Designing a minibinder against phosphopantetheine adenylyltransferase

This site on bacterial phosphopantetheine adenylyltransferase posed a mixed chemical problem. It presented phenylalanines and other hydrophobic side chains on a helix and a neighboring strand, along with exposed backbone groups and scattered charges. A binder had to cover the nonpolar surface while accommodating the polar groups that it shielded from water.

The target sequence was: MKIAVYPGSFDPITKGHLDIIERATKVFDKVIVCVMVNSSKNYLFTCKERVEMINECLNGMEKVEVDSYDGLLIDYVRMRNSNIIVKGLRAFLDFEYEFQMALTNKHLDNEIETFFMITSNKHSYISSTLVKELVKYQGDVSDFIPKNVENAIHKKYEEGCKK

The starting binder, a 93-residue helical protein, was: MSELERLKRLLELAYLVYVSWFEDEEDRAEFKRLAERAKAARSLAEIAEIAREIIELLERAIEKMENPIHRAQSYSLLEFMREFREEAKELAQ

Modelled complex:
């Protein structure tokens, strides 16, 4: 049984992330989507909100589990009986950085491997940061995120919009 | 950093990340030789040609791979190398 961990902030989850998850289930027997907690980051959604939104998007997918973790990624991967980290790659935007990170993780634990999935051109420009900026300026994000996420992000900005 | 230096570094990193996924010892040795040629390359045209040779190596190696995970990872390298080669060719013009 091959288990892979797909880590990220998912703040929020995007259609680009969902594409990677779906494609990973075609390669691995189980995919754990892990919301990583970093107390030094300013998140739009709480960890609980992020986990809930991802579960809603993935409802009915038997090969996928959603979890969260506050700590070192490599420790989590080993704790879940995995040695595979899944990362998405857009064209050349992230290649050097991601290759360096993969080599760093392998140095820390030489049994850990990083499995790269190149995003389709259709999704290569999607990021959570872009989505948040577009919503902030009332841009249309329906092509980038699922409907439940779109509703949640609009509500979050309405609640937080105080001058 | 020049575009030549940038692509040489990127190819070296790709080699280090992906070589362990090759199943055949002779294919790993050929990948290593191509990566070493890239370190010595003095032009973007040379880098583009080396990328073409890596693409051909991958196409042959993937056909021989028995482990579907190794095959899937090698397809991501193949896609990366195709984009890499096109970038090198464009910059060489």
């Amino acid at each position: 049984m091959k288990i892979a961990v797909y880590p990220g902030s998912f703040d929020p989850i995007t259609k680009g992330h969902l594409d990677i998850i779906e494609r990973a289930t075609k390669v691995f027997d189980k995919v754990i989507v892990c919301v990583m907690v970093n107390s030094s980051k300013n998140y739009l959604f709480t960890c609980k909100e992020r986990v809930e939104m991802i579960n809603e998007c993935l409802n009915g997918m038997e090969k996928v589990e959603v979890d969260s973790y506050d700590g070192l990624l490599i420790d989590y991967v080993r704790m879940r009986n995995s040695n595979i980290i899944v990362k998405g790659l857009r064209a050349f935007l992230d290649f050097e950085y991601e290759f360096q990170m993969a080599l760093t993780n392998k140095h820390l634990d030489n049994e850990i491997e990083t499995f790269f999935m190149i995003t389709s051109n259709k999704h290569s420009y999607i990021s959570s940061t872009l989505v948040k900026e577009l919503v902030k300026y009332q841009g249309d994000v329906s092509d980038f995120i699922p409907k439940n996420v779109e509703n949640a992000i609009h509500k979050k900005y309405e609640e937080g919009c105080k001058k | 950093m020049s575009e030549l230096e940038r692509l040489k570094r990127l190819l070296e990193l790709a080699y280090l990340v992906y070589v362990s996924w090759f199943e055949d010892e002779e294919d790993r040795a050929e990948f290593k030789r191509l990566a070493e040629r890239a370190k010595a390359a003095r032009s973007l045209a040379e880098i583009a040609e080396i990328a073409r040779e890596i693409i051909e190596l991958l196409e042959r190696a993937i056909e021989k791979m028995e482990n579907p995970i190794h095959r899937a990872q090698s397809y991501s390298l193949l896609e990366f190398m195709r984009e890499f080669r096109e970038e090198a060719k464009e910059l060489a013009q």

All structures and outcomes here came from structure prediction and were not tested experimentally.

In the starting model, binder helix 1 lay against the target helix bearing F92, F95, E96, F99 and L103. Binder helix 4 ran from target K2, V27 and F28 along strand residues T114 to I118 and on to F92. Each variant was built on the running best, initially this design, and every mutation refers to the binder.

With R9K/L10Q/S76H/E79A, predicted binding came out far weaker than for the running best. No reliable pose emerged. Binder L10 had packed against target F92, F95, E96 and F99, while S76 had hydrogen-bonded to the backbone of target F116. A polar glutamine among aromatics and a bulky histidine against the strand were both plausible liabilities, though neither was isolated.

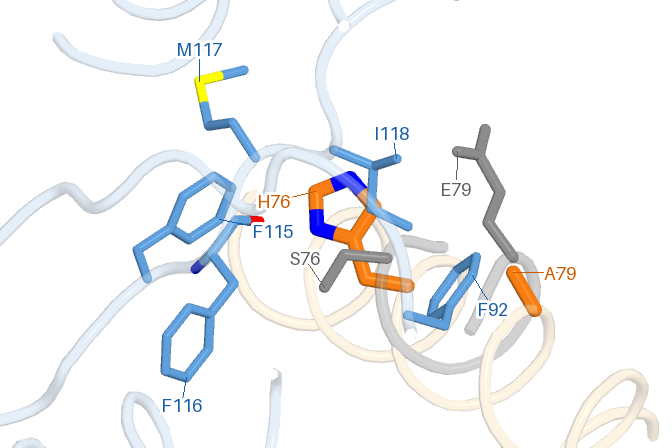
S76H and E79A near target F115, F116 and I118, with old side chains gray, new ones orange and target residues blue. These views use one predicted model apiece and draw its polar contacts as dashes; the description keeps to bonds found in a majority of the models.

The A14R/A72L/E79A/E83D variant was set against the running best, and its predicted binding was far inferior, with no dependable placement on the target. Binder A14 had faced target F99, and A72 had faced target V27 and F115. Alanines in such contacts often mark tight spaces, so arginine or leucine may have crowded the interface.

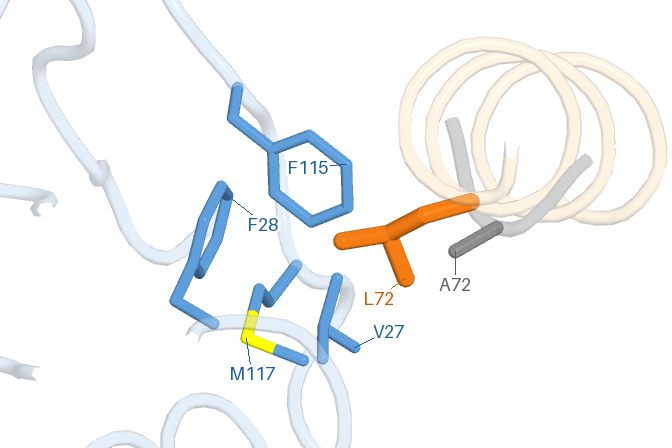
A72L laid onto the earlier pose, beside target V27, F28 and F115.

For N67D, the prediction was unchanged binding. Neither asparagine nor aspartate at this binder loop position made a steady target contact, so the added charge apparently had no partner. Nearby, binder I69 picked up target V27 without evident benefit.

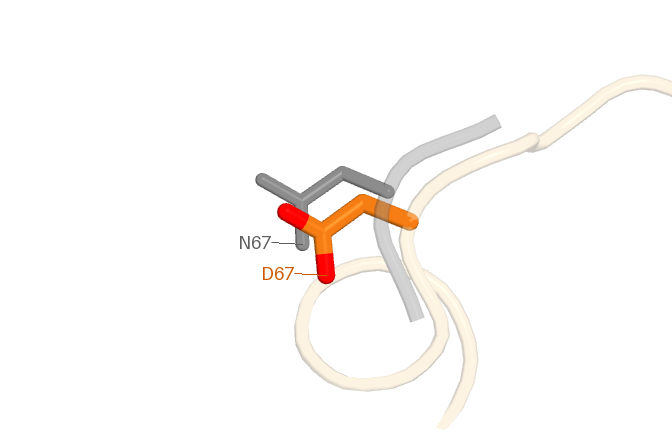
N67D, with no target residue close enough to be drawn.

The effect of I69V on computed binding was neutral. At the beginning of binder helix 4, valine kept the contacts with target F28 and F115 and exchanged target K2 for V27. Either branched hydrophobic residue seemed adequate for this patch.

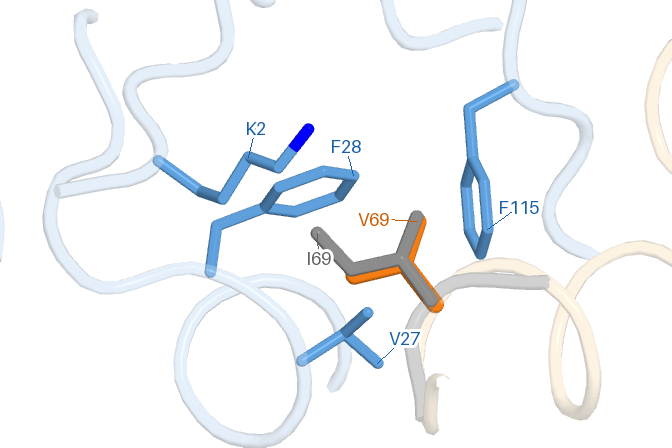
I69V among target K2, V27, F28 and F115.

With L10V/A14K/E79D/F84L, predicted binding came out far weaker, and the model could not settle on a pose. Binder positions 10 and 84, which had both covered target F92, became smaller, while a lysine replaced the alanine facing target F99. Thinner packing and a charge on a nonpolar surface could each have contributed.

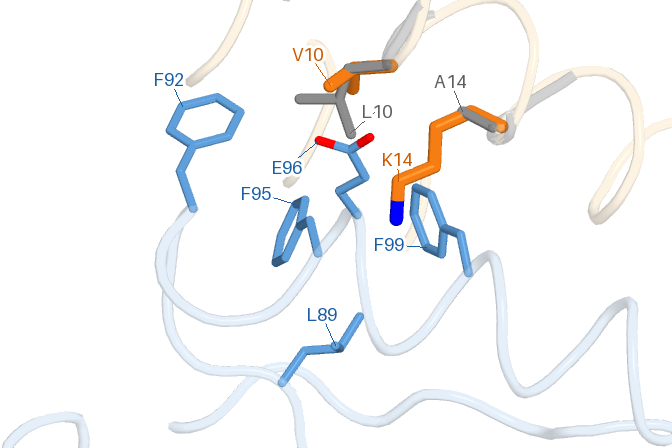
L10V and A14K laid onto the earlier pose, near target F92, F95, E96 and F99.

The V17E/Q73D/E83P variant was predicted to be far inferior to the running best and also lacked a credible pose. Binder V17 had sat among target F99, L103 and F116, a poor environment for a carboxylate. Binder Q73 had hydrogen-bonded to the backbone of target T114 and F116, which the shorter aspartate probably could not reproduce. Proline may also have distorted helix 4.

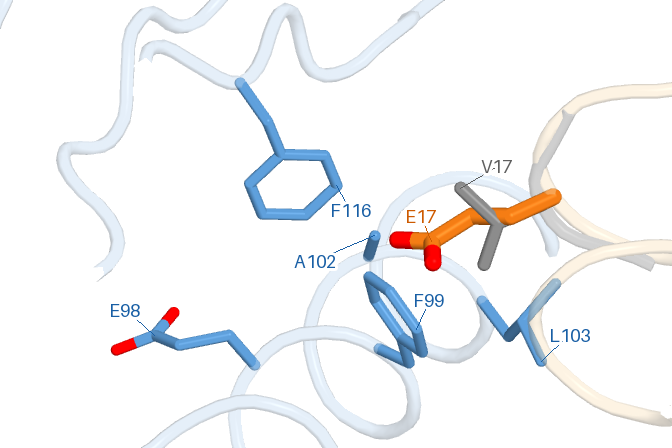
V17E laid onto the earlier pose, near target F99, A102, L103 and F116.

For L10D/I69V/F80H/E87D, the prediction was greatly weakened binding, with no trustworthy complex. Since I69V had been tolerated alone, suspicion fell on the other mutations. Binder L10 and F80 had together covered target F92, F95 and F99, and aspartate and histidine would have made that cover much more polar.

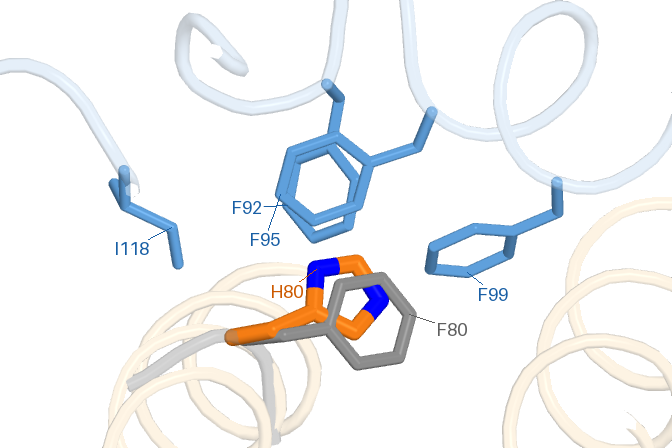
F80H laid onto the earlier pose, beside target F92, F95 and F99.

The effect of L13F/E79H/F80H on predicted binding was negative. Binder F13 added contacts with target Q100 and L103, and H79 stayed against target I118. However, binder H80 no longer reached target F99, and L10 lost target F92. The wider reach at position 13 apparently did not offset poorer coverage of the aromatics.

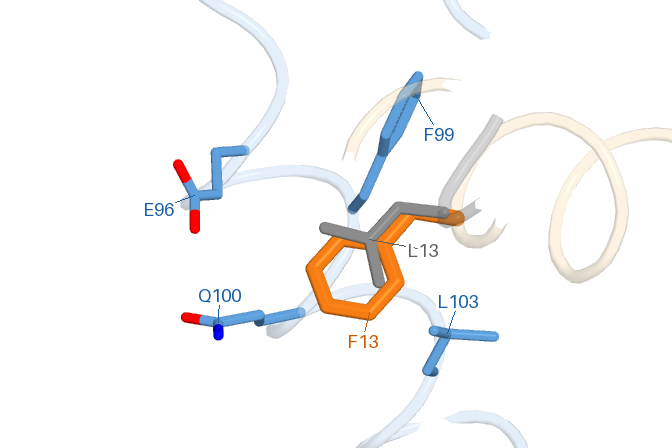
L13F beside target E96, F99, Q100 and L103.

With A14V/S76A/E83Q/E87Y, modelled binding came out weaker. Binder V14 still met target F99, and Y87 added target L93 to its contact with F92. Alanine at 76, lacking a hydroxyl, lost the hydrogen bond to target F116 and only grazed the strand. Binder Q73 also lost its bond to target T114, and L10 its contact with target E96. A looser hold on the strand was one plausible cause.

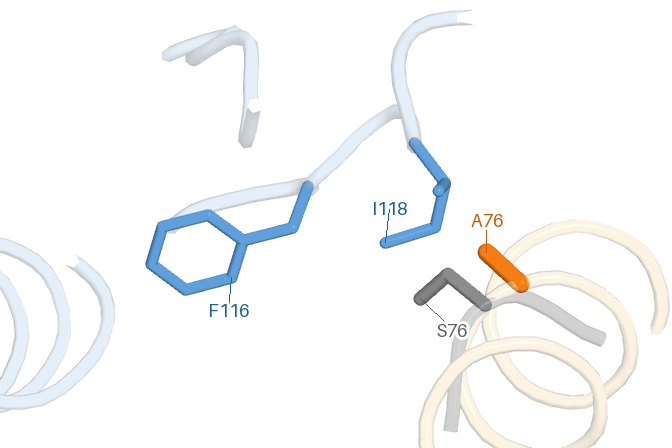
S76A beside target F116 and I118.

The L16E/W21H/S76D/E83R variant was far inferior in predicted binding, and its position on the target was unresolved. Binder L16 had covered target L103, and W21 had rested on target E113. Besides altering both, the variant replaced the hydroxyl at 76 with a carboxylate, which cannot donate a hydrogen bond and would be costly to bury against the strand.

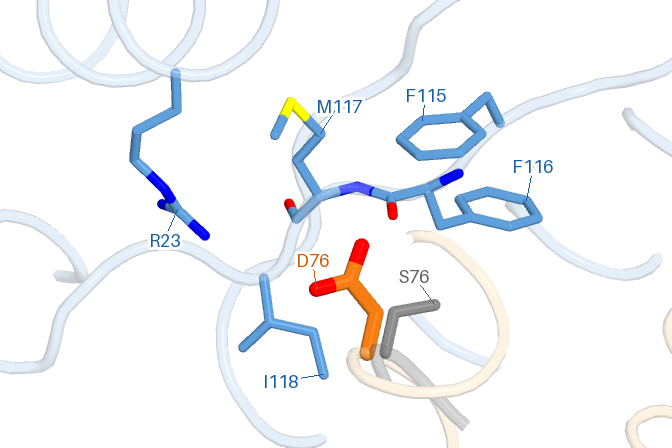
S76D laid onto the earlier pose, near target F115, F116 and I118.

For V17L/I69V/S76T/E83M, the prediction was improved binding, and this variant became the running best. Binder L17 added target A102 to its contacts with F99, L103 and F116, while T76 preserved the backbone hydrogen bond. Binder M83 packed against target F92, F95 and I118, where glutamate had only brushed the phenylalanines. Binder V69 touched target K2, V27, F28 and F115, and N67 gained a hydrogen bond to target K2. Fuller hydrophobic coverage with the hydroxyl retained probably explained the gain, although no single mutation could be credited.

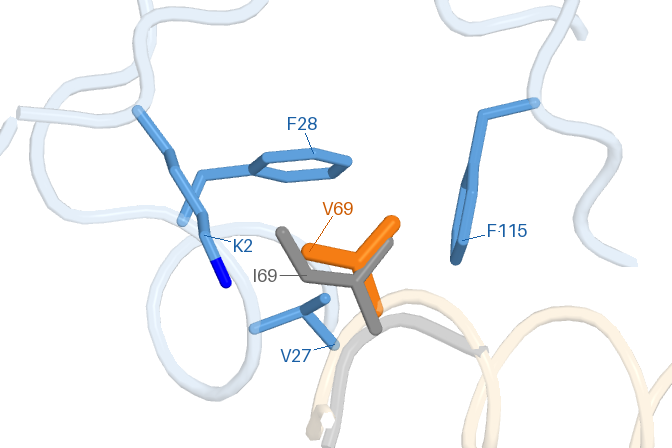
I69V among target K2, V27, F28 and F115.

The effect of N67D/P68R/F84Y on predicted binding was positive, and all three mutations were carried forward. Binder D67 formed a salt bridge with target K2 in place of the hydrogen bond. Proline 68 had made little contact, whereas arginine packed on target V27, hydrogen-bonded to its backbone and paired with target D29. Binder Y84 kept the contact with target F92. Since N67D alone had been neutral earlier, any benefit from it probably depended on its new surroundings.

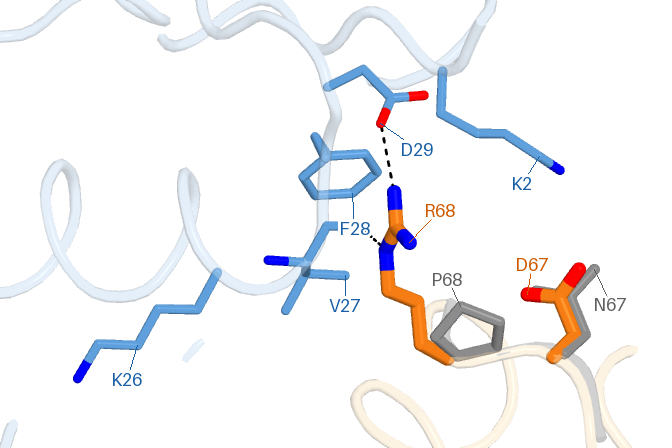
P68R and N67D near target K2, V27 and D29.

With R9Y/L16W/F80Y, predicted binding came out weaker than for the running best. Binder position 9 traded its salt bridge with target E96 for a hydrogen bond to target Q100. Binder W16 and Y80 kept their predecessors' partners, but L10 lost target F95 and F99. The missing charge pair may have mattered, or the larger rings may have displaced helix 1.

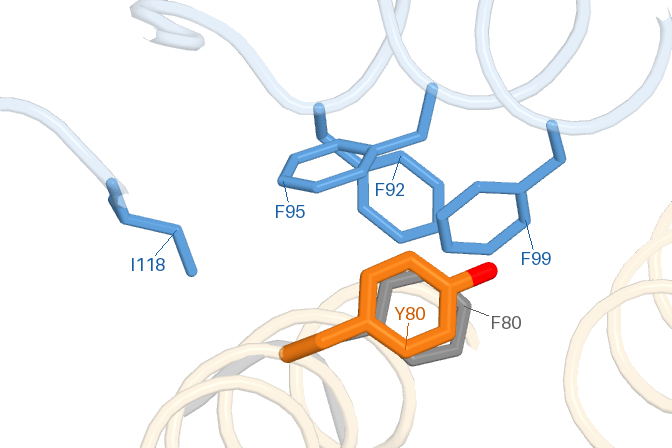
F80Y beside target F92, F95, F99 and I118.

The R6N/Q73I/M83Y/Y84M variant was found to be far inferior in computed binding. Binder I73 still packed on target F115 but lost the hydrogen bonds to the backbone of T114 and F116. Binder Y83 kept target F92 and F95, whereas N6 and M84 made no steady contact. Elsewhere, binder V69 lost target V27 and F115, and Y18 lost target F99. A new hydrogen bond from binder S20 to target K106 evidently did not compensate for what looked like loosening at both ends of helix 4.

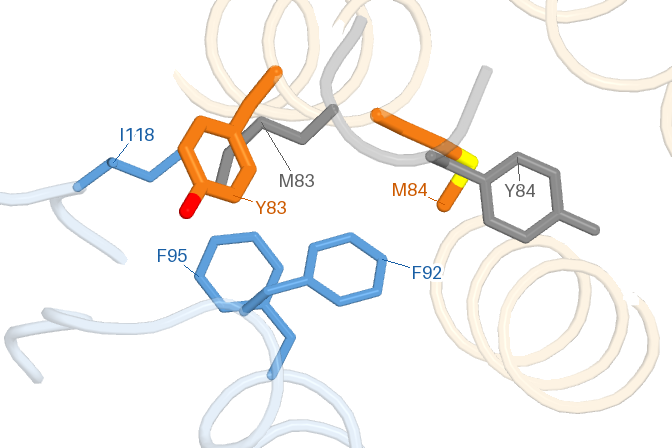
M83Y and Y84M near target F92, F95 and I118.

For Y18L, the prediction was improved binding, making this the running best. On binder helix 1, tyrosine had contacted target F99, whereas leucine packed against target F116. The smaller, wholly nonpolar side chain may have fitted better beside the strand. Binder Q73 lost its hydrogen bond to target T114, suggesting that this particular bond was dispensable.

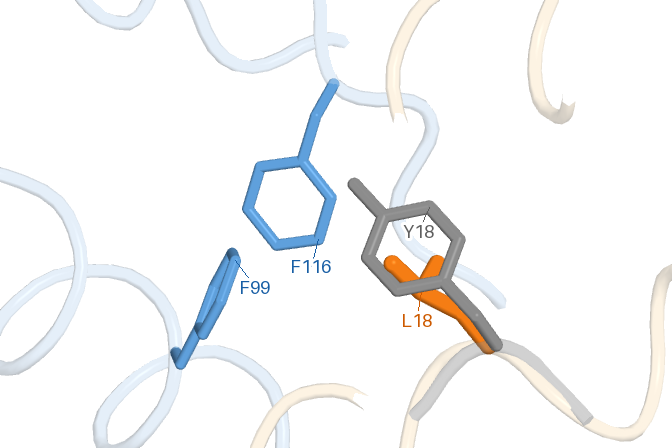
Y18L beside target F99 and F116.

The effect of Y84F on predicted binding was neutral, and tyrosine was retained. Both binder rings packed on target F92, so the hydroxyl appeared to add little. This suggested that the earlier gain from N67D/P68R/F84Y had come mainly from positions 67 and 68.

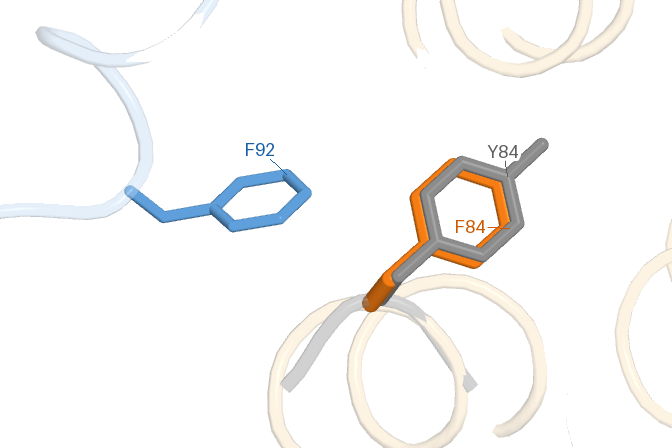
Y84F beside target F92.

With R6V/F80E/Y84K, predicted binding came out far weaker, and no convincing pose remained. Binder R6 had been marginal, but F80 and Y84 had both covered target F92, with F80 also meeting F95 and F99. Replacing these rings with charges probably removed packing and made the site costly to dehydrate.

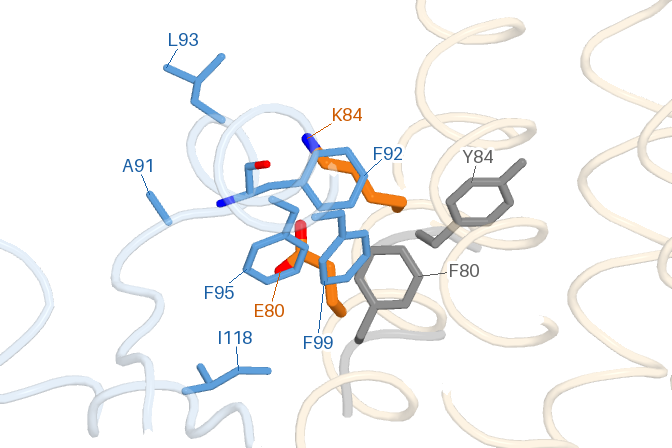
F80E and Y84K laid onto the earlier pose, near target F92, F95 and F99.

The E79D variant was indistinguishable from the running best in predicted binding and was not kept. The shorter binder side chain largely withdrew from target I118, while R9 gained a hydrogen bond to target Q100. Packing at position 79 therefore seemed of minor importance.

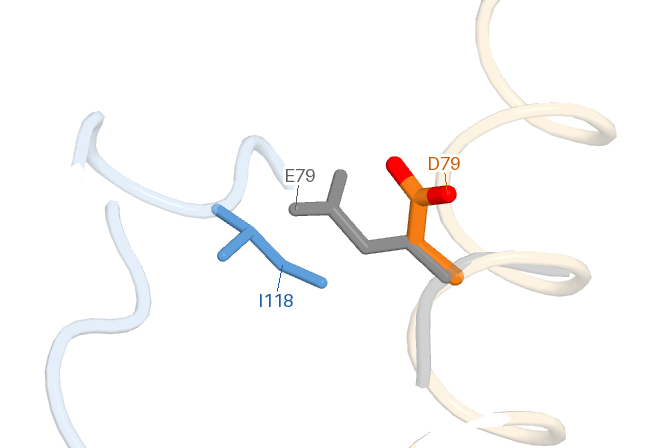
E79D beside target I118.

The best design overall carried V17L/Y18L/N67D/P68R/I69V/S76T/E83M/F84Y. It had a confidently modelled interface and was predicted to bind far better than the starting design.

Its sequence was: MSELERLKRLLELAYLLLVSWFEDEEDRAEFKRLAERAKAARSLAEIAEIAREIIELLERAIEKMEDRVHRAQSYTLLEFMRMYREEAKELAQ

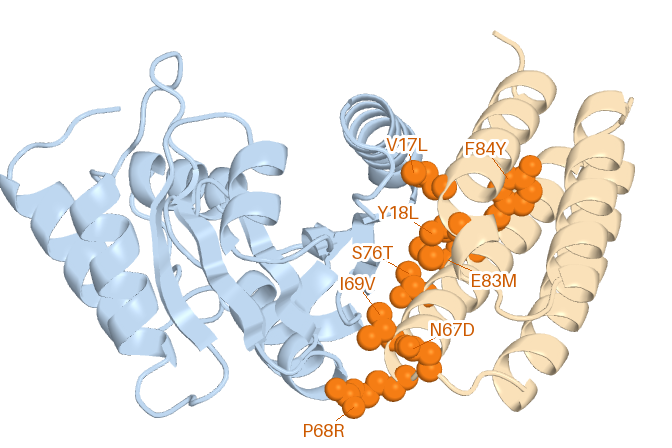
The final complex, with the target pale blue, the binder pale orange and side chains that differ from the start as orange spheres.

The predictions favored continuous hydrophobic cover over target F92, F95, F99, L103 and F116. The binder supplied it with leucines at 10, 13, 16, 17 and 18, a small residue at 14, phenylalanine at 80, methionine at 83 and either phenylalanine or tyrosine at 84. Along the target strand, they favored glutamine at binder position 73 and a small hydroxyl residue at 76, both bonding to the F116 backbone, with alanine at 72 and valine or isoleucine at 69 against F115. Charges were best placed at the rim, where binder R9, D67 and R68 paired with target E96, K2 and D29, respectively.

The predictions disfavored variants that put charged or polar residues at binder positions 10, 14, 17 or 80, lost the hydrogen bonds from 73 or 76, or removed the ring at 84. Extra aromatic bulk brought no dependable gain. Most of these changes came in combination, so the overall pattern was better supported than the cost of any one mutation.